Mutating an antibody Fv against holo-[acyl-carrier-protein] synthase

The target is holo-[acyl-carrier-protein] synthase from Hydrogenovibrio crunogenus: MIVGIGTDLVEIARIAALMTKRNEVFAKRILAQQELERFKQHGQPEKFLAKRWAAKEAISKALGTGFTQGVCFTDMIIGHTDQGQPLIELTGKTAEIAQQLGIENWSISISDEAHYAVAFVIAESRS

The starting Fv, with each chain numbered sequentially: VH: EVQLVESGGGLVQPGGSLRLSCATSGFTGSISLVSWVRQPPGKALEWLGFIILSSPFSTTEYSASVKGRFSISRDNSQSILYLQMNTLRAEDSATYYCARDKLTPEPKEYWGQGTSVTVSS VL: DIVMTQSPSSLAVSAGEKVTMSCKSSQSLLSSFNNKNALAWYQQKPGQSPKLLIYWASTRASGVPDRFTGSGSGTDFTLTINGVQAEDLAVYYCKQDYDSDTFGGGTKLELK

Co-folded model of the target and the binder:
């Protein structure tokens, strides 16, 4: 059963402007520790961060909480399969909230183009 | 169009509290950055802190000079930002500005007119 | 916090002259993200709010006359006014926005 859905659209230029002002400090507020190494190696870091922002905002919407009750960006890890498909892993308080809601499976799609990144997230329970 | 109007300034005794408001328009769910800046009479500008706005997310940061005494918050329903000032001192007397950066490719900053705060006995 | 040091604290020049003022930061403002310096210049005329003149160290904001030029990189930055005019009477501030925001102490421009 679908417990929730979320989507978010992010203008990449706004992320780029924040990165110029906040550089690595801003990235550390958005990215889980496990994501920081890939960020440092990424050739287009503004796109990398914009996609994570969109994905993590979409997750918060699918949870129905936004960034309240201890739900935060750094609890969310956006991984990928060997073929490059995105995967969601939750930790900390955010994972506890998801478990309380009965969420057992996450599906995510992320797309970007020259100006925008978009993410779409589905949270599902067993039945 | 973006407009910023500060209000809530006035005379307050040392140790007192005061809440300043920054009324903004044009909050559409896009990311933006709003700062509070003060200027004592005849002195330099001093940054106090900022709030990064995205719907529903917000993040604040403060200068060392006011951290722990001042806090920035927002009213999501009315597009109003607040600067709560506690434990006020004479050196907090200044004109207080709010300023918004829309974080576009061509940066465009909007400043309010300022509101005056006087801390004296 | 990043410390911003401006010099001189004041200048007096004749109209039409070239003015140069300095801003130094306690650490590099060059962003590894986009190779731009997170340094802005502001003009504050008497009784007015500050106005953005220059961002990214050298890019003029919309509507700013060509006589205003920003230069420098890393820790050393310069604002130049080529052919000072009467309306340029103001205090000029640099501001870093690399990490938080920090203003310099200002340079007051006076006309002889």
């Amino acid at each position: 059963m679908i417990v929730g859905i979320g989507t978010d659209l992010v203008e990449i230029a706004r992320i780029a402007a924040l990165m110029t002002k906040r550089n690595e400090v801003f990235a550390k507020r958005i990215l889980a520790q496990q994501e920081l190494e890939r960020f440092k190696q990424h050739g287009q870091p503004e796109k990398f961060l914009a996609k994570r922002w969109a994905a993590k905002e979409a997750i918060s919407k699918a949870l129905g909480t936004g960034f309240t009750q201890g739900v935060c960006f750094t609890d969310m890890i956006i991984g990928h399969t060997d073929q490059g498909q995105p995967l969601i892993e939750l930790t900390g308080k955010t994972a506890e909230i998801a478990q309380q809601l009965g969420i057992e499976n996450w599906s995510i799609s992320i797309s970007d183009e020259a100006h925008y990144a978009v993410a779409f997230v589905i949270a599902e329970s067993r039945s | 169009e973006v407009q910023l109007v500060e209000s809530g300034g006035g005379l307050v005794q040392p140790g007192g509290s005061l809440r300043l408001s920054c009324a903004t328009s044009g909050f559409t769910g896009s990311i933006s950055l709003v700062s509070w800046v003060r200027q004592p009479p005849g002195k330099a500008l001093e940054w106090l802190g900022f709030i990064i706005l995205s719907s529903p997310f917000s993040t604040t940061e403060y200068s060392a000079s006011v951290k722990g005494r001042f806090s920035i918050s927002r009213d999501n329903s009315q597009s109003i930002l607040y600067l709560q000032m506690n434990t006020l001192r004479a050196e907090d007397s200044a004109t207080y500005y709010c300023a918004r950066d829309k974080l576009t490719p061509e940066p465009k900053e909007y400043w309010g007119q300022g509101t005056s705060v006087t801390v004296s006995s | 916090d990043i410390v911003m040091t401006q010099s001189p604290s004041s200048l007096a020049v004749s109209a039409g002259e070239k003015v140069t003022m300095s801003c130094k930061s306690s650490q590099s403002l060059l962003s590894s993200f986009n190779n731009k310096n997170a340094l802005a210049w502001y003009q504050q005329k008497p009784g007015q709010s500050p106005k953005l003149l220059i961002y990214w160290a050298s890019t003029r904001a919309s509507g700013v006359p060509d006589r205003f030029t920003g230069s420098g990189s890393g820790t050393d930055f310069t604002l130049t006014i080529n052919g000072v005019q009467a309306e340029d009477l103001a205090v000029y501030y640099c501001k870093q926005d690399y990490d938080s925001d920090t203003f310099g102490g200002g340079t007051k421009l006076e006309l002889k």

All structures and effects here come from comparing computer predictions, and none has been measured.

The first mutant combines heavy-chain P107E with light-chain A38M. P107, in CDR-H3, has no stable contact, and A38, in CDR-L1, only grazes target T20. The modelled interaction gets stronger, and this becomes the running best. E107 forms a salt bridge with target R14 and M38 packs against T20. Either could help, but the pose also shifts, costing heavy-chain S54 its hydrogen bond to target E57, so the gain is hard to assign.

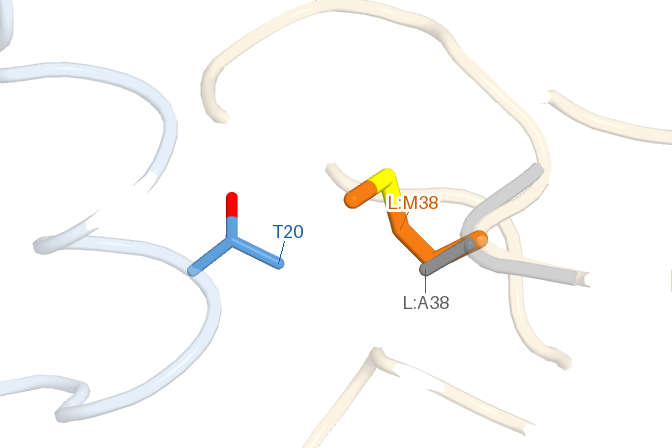
Light-chain A38M beside target T20, with the old binder laid onto the new pose; in close-ups the old side chain is gray, the new one orange and target residues blue. Dashes in these pictures mark polar contacts in a single prediction; the description keeps to bonds found in a majority of the models.

Heavy-chain F50L/L103Y changes a CDR-H2 residue lying against target K21 and R22, and a CDR-H3 residue lying against R14 and A17. Predicted affinity is lower. Y103 keeps the leucine's contacts, but L50 hardly reaches R22, and the pose moves. Losing the ring's broad surface against those long basic side chains may be the cost, though the tyrosine could contribute.

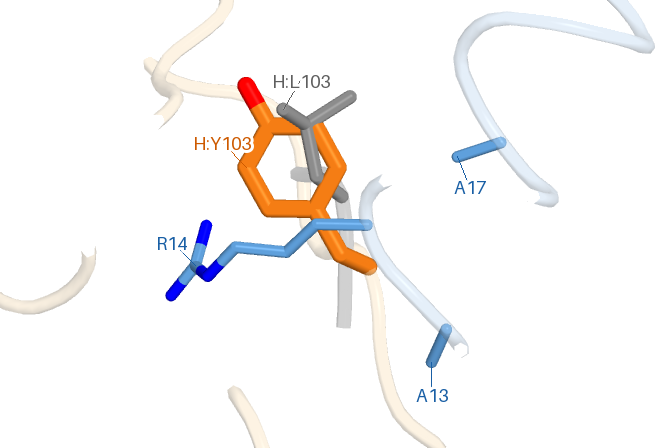
Heavy-chain L103Y with target A13, R14 and A17.

Heavy-chain I31K alters a CDR-H1 residue that rests on target L18 and W53 and hydrogen-bonds to R14 through its backbone. It scores below the running best. The mutant has no reliable pose, so its contacts cannot be read, but a positive charge probably suits a hydrophobic patch beside an arginine poorly.

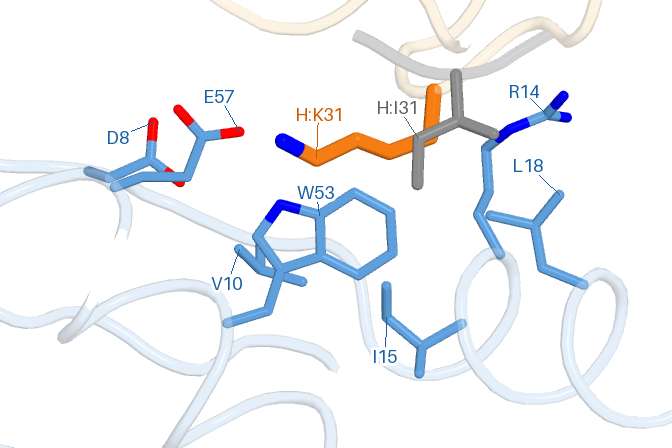
Heavy-chain I31K among target V10, R14, I15, L18 and W53.

In CDR-H2, heavy-chain P56L replaces a proline touching target F67 and F73. Predicted affinity is much higher, and the mutation is carried forward. L56 packs against target K61, G66 and F67, while heavy-chain F57 regains F67 and heavy-chain S54 recovers its hydrogen bond to E57. Leucine offers more nonpolar reach, and removing the proline may also let the loop settle.

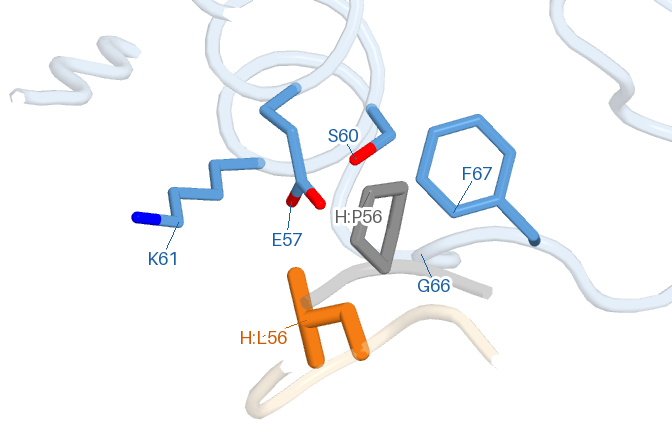
Heavy-chain P56L near target K61, G66 and F67, with the old binder laid onto the new pose.

The next mutant pairs heavy-chain S54P with light-chain S100G. These serines hydrogen-bond to target E57 and R22, respectively. The modelled interaction gets much weaker. Neither replacement has a hydroxyl, both bonds go, and heavy-chain L56 leaves target K61 and G66. Proline may distort CDR-H2, although its effect cannot be separated from the glycine's.

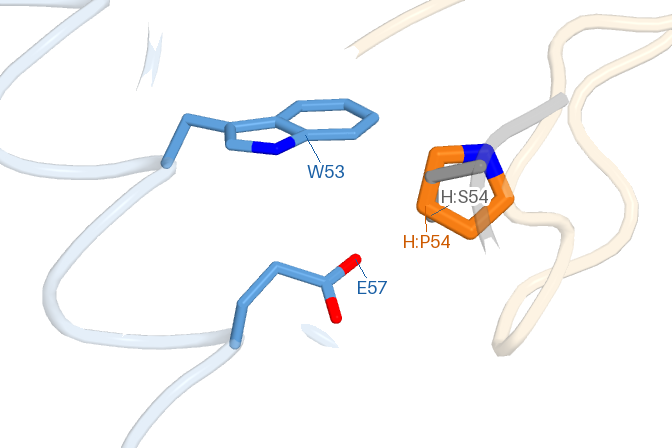
Heavy-chain S54P with target W53 and E57.

Heavy-chain F57V shrinks a CDR-H2 side chain nestled among target I30, W53, F67 and F73. This is predicted to be severely damaging. Valine still meets the aromatic residues but loses I30, and nearby heavy-chain T59 loses its hydrogen bond to target R29. The pocket seems to need bulk as well as hydrophobicity.

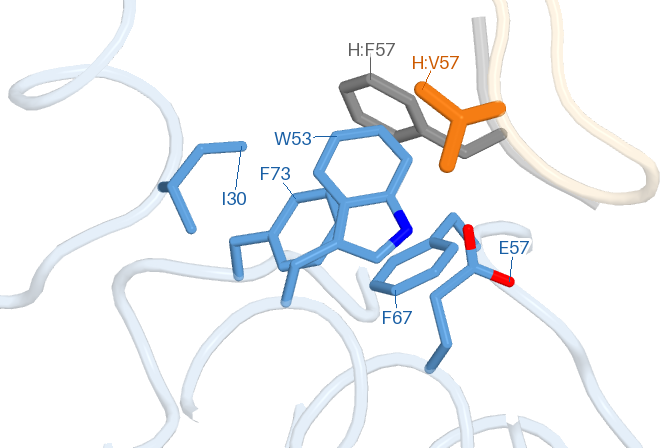
Heavy-chain F57V with target I30, W53, F67 and F73.

Light-chain M38L/D99S exchanges the methionine on target T20 and a CDR-L3 aspartate that brushes R22. The pair is predicted to be tolerated, without displacing the running best. Leucine also packs against T20, S99 has no lasting contact, and R22 trades a salt bridge with heavy-chain E61 for one with light-chain D101. These look like roughly even exchanges.

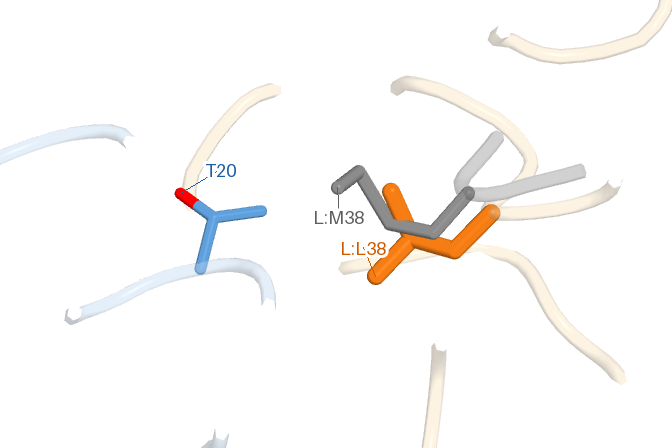
Light-chain M38L beside target T20.

Heavy-chain D101L/E107R replaces CDR-H3 acids that form salt bridges with target K21 and R14, respectively. It scores far below the running best. L101 finds no stable partner, and R107 puts a positive charge close to R14. Lost attraction and added repulsion are the likely causes, in unknown proportion.

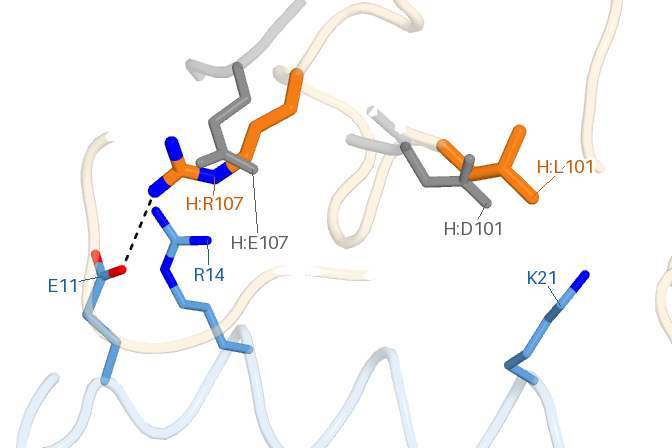
Heavy-chain D101L/E107R with target E11, R14 and K21.

Back in CDR-H2, heavy-chain S55Y/F57R changes a serine just touching target K61 and the phenylalanine in the hydrophobic pocket. Predicted affinity is much lower. Y55 gains packing against target S60 and K61, but R57 keeps only F73, and heavy-chain L56 loses K61 and G66. Given the valine result, poor pocket filling is a plausible cause, though Y55 may also crowd its neighbour.

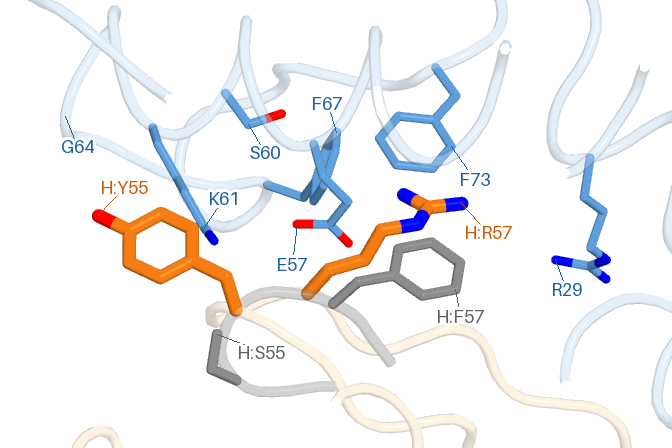
Heavy-chain S55Y/F57R with target S60, K61, F67 and F73.

Heavy-chain G29E adds a side chain where CDR-H1 skims target R14. Predicted affinity is about the same, and the glycine stays. E29 lies against R14 without forming a salt bridge, so an opposite charge nearby is apparently not enough.

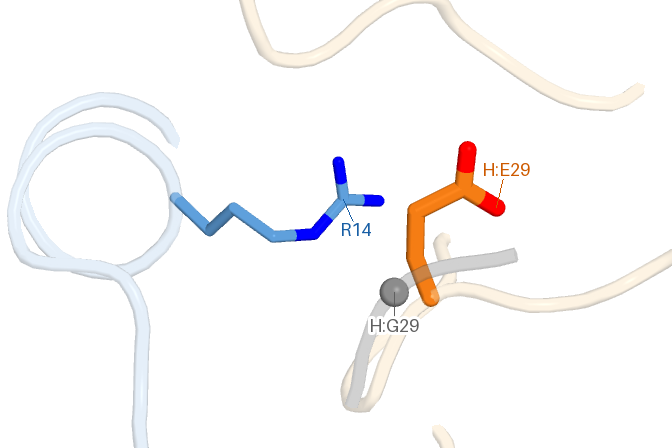
Heavy-chain G29E beside target R14.

Heavy-chain G29E is then combined with light-chain D99Q, at positions marginally touching target R14 and R22, respectively. This scores level with the running best, which stands. E29 again rests on R14, and Q99 only brushes target K21 and N23, suggesting that the aspartate's charge matters little.

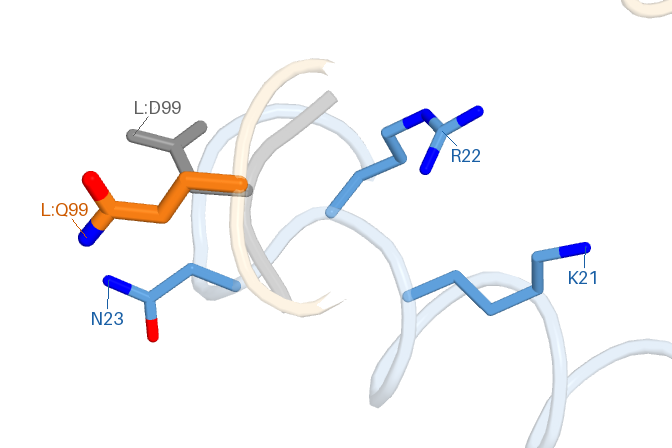
Light-chain D99Q near target K21, R22 and N23.

Heavy-chain F57Y comes with light-chain Y98V. F57 occupies the pocket of target I30, W53, F67 and F73, while Y98, in CDR-L3, grazes T20, R22 and N23. The combination is predicted to be advantageous and becomes the running best. Y57 keeps the same pocket partners, consistent with a preference for a ring, and V98 remains peripheral. The contacts do not explain the gain or show which mutation provides it.

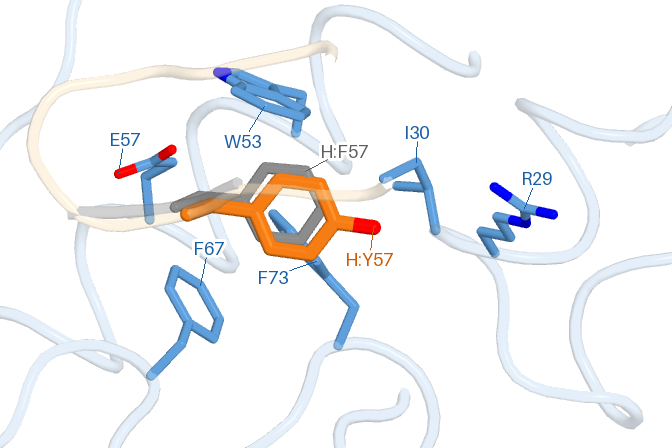
Heavy-chain F57Y with target R29, I30, W53, F67 and F73.

Light-chain D99G removes a side chain now making glancing contact with target K21 and N23. The modelled interaction is essentially unchanged, and D99 is retained. Glycine just brushes R22 and N23. As with serine and glutamine, little seems to depend on this position.

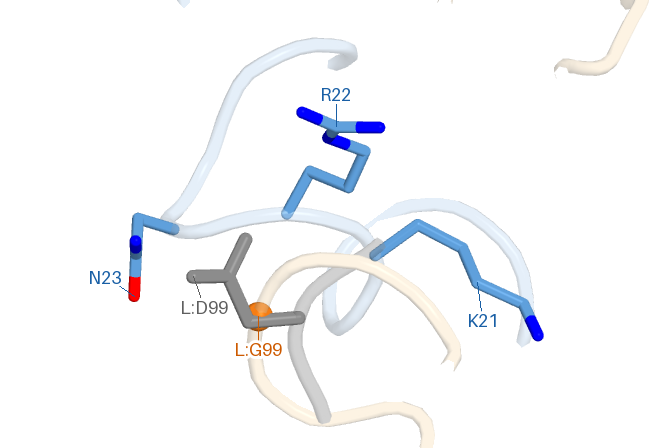
Light-chain D99G near target K21, R22 and N23.

In CDR-H3, heavy-chain K102D/L103Y replaces a lysine with no consistent contact and the leucine seated on target R14, A17 and L18. Predicted affinity falls sharply. D102 gains a salt bridge with R14, but Y103 leaves that helical surface and only grazes K21, while heavy-chain I31 loses target V10 and its backbone bond to R14. The disrupted packing probably outweighs the new charge pair. Tyrosine held its place in the earlier mutant, so its size alone may not be responsible.

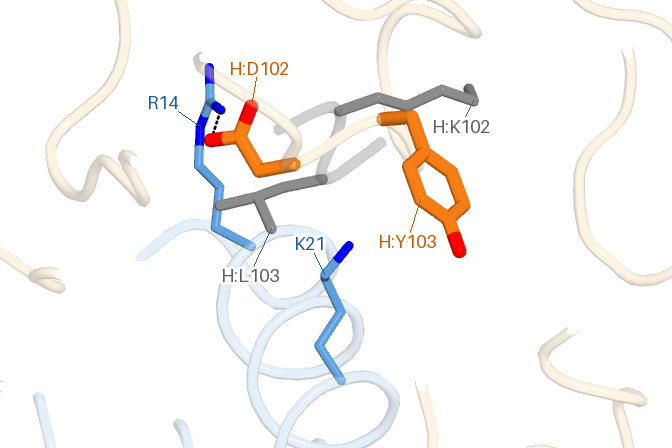
Heavy-chain K102D/L103Y with target R14 and K21, with the old binder laid onto the new pose.

Heavy-chain T28I changes a CDR-H1 residue at the fringe of target R14. It is predicted to be neutral and is not kept. Heavy-chain I31 picks up target I15, but I28 itself stays marginal, probably too distant for its added hydrophobicity to count.

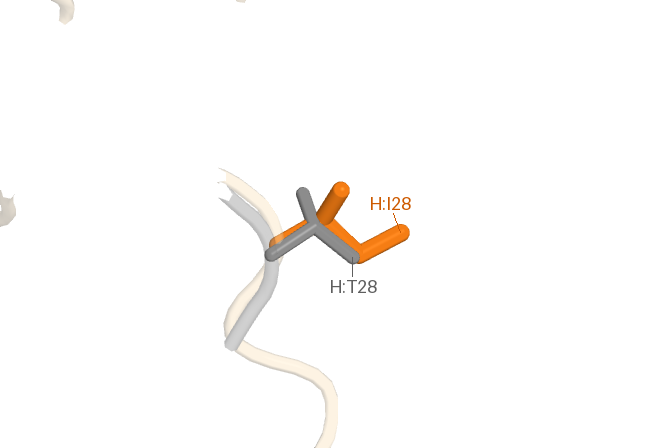
Heavy-chain T28I, with no target residue close enough to be drawn.

Heavy-chain S54F is paired with light-chain F33L. S54 lies against target W53 and hydrogen-bonds to E57, while F33, in CDR-L1, covers M19, T20 and N23. The mutant scores well below the running best, by a large margin. F54 contacts target F26 and W53 but cannot make the hydrogen bond, and L33 keeps only M19. Heavy-chain L56 also loses F67, and Y57 loses I30 and W53. The added ring may push CDR-H2 out of place, with the smaller L33 possibly adding to the loss.

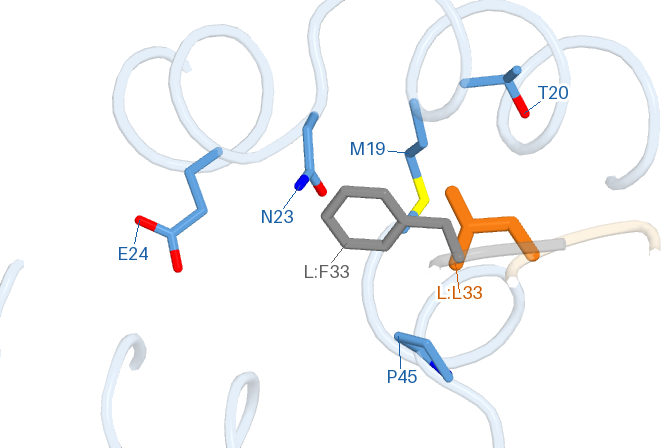
Light-chain F33L with target M19, T20 and N23.

The best design overall carries heavy-chain P56L/F57Y/P107E and light-chain A38M/Y98V. Its modelled interface is confident, and its predicted affinity is far higher than that of the starting Fv.

Its sequence is: VH: EVQLVESGGGLVQPGGSLRLSCATSGFTGSISLVSWVRQPPGKALEWLGFIILSSLYSTTEYSASVKGRFSISRDNSQSILYLQMNTLRAEDSATYYCARDKLTPEEKEYWGQGTSVTVSS VL: DIVMTQSPSSLAVSAGEKVTMSCKSSQSLLSSFNNKNMLAWYQQKPGQSPKLLIYWASTRASGVPDRFTGSGSGTDFTLTINGVQAEDLAVYYCKQDVDSDTFGGGTKLELK

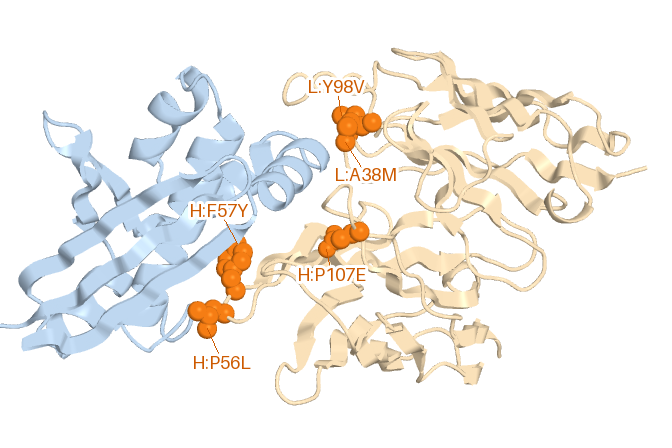
The final complex, with the target pale blue, the binder pale orange and side chains that differ from the start shown as orange spheres.

The predictions favor a binder whose CDR-H2 fills the target's hydrophobic surface: an aromatic ring at heavy-chain 57 among I30, W53, F67 and F73, and leucine at heavy-chain 56 against K61, G66 and F67. Beside them, a small hydrogen-bond donor at heavy-chain 54 appears to suit target E57. Along the target helix from R14 to K21, they favor nonpolar heavy-chain I31 and L103, with acidic heavy-chain D101 and E107 pairing with K21 and R14. Heavy-chain F50 and light-chain F33 also seem worth keeping, although, like S54, D101, L103 and E107, they were only tested in paired mutations.

The predictions argue against a small or charged residue at heavy-chain 57, lysine at heavy-chain 31, and probably proline or a bulky ring at heavy-chain 54. They also disfavor adding positive charge near target R14, or gaining a salt bridge at the expense of established packing. Heavy-chain 28 and 29 and light-chain 99 accept the substitutions tried but offer no predicted gain.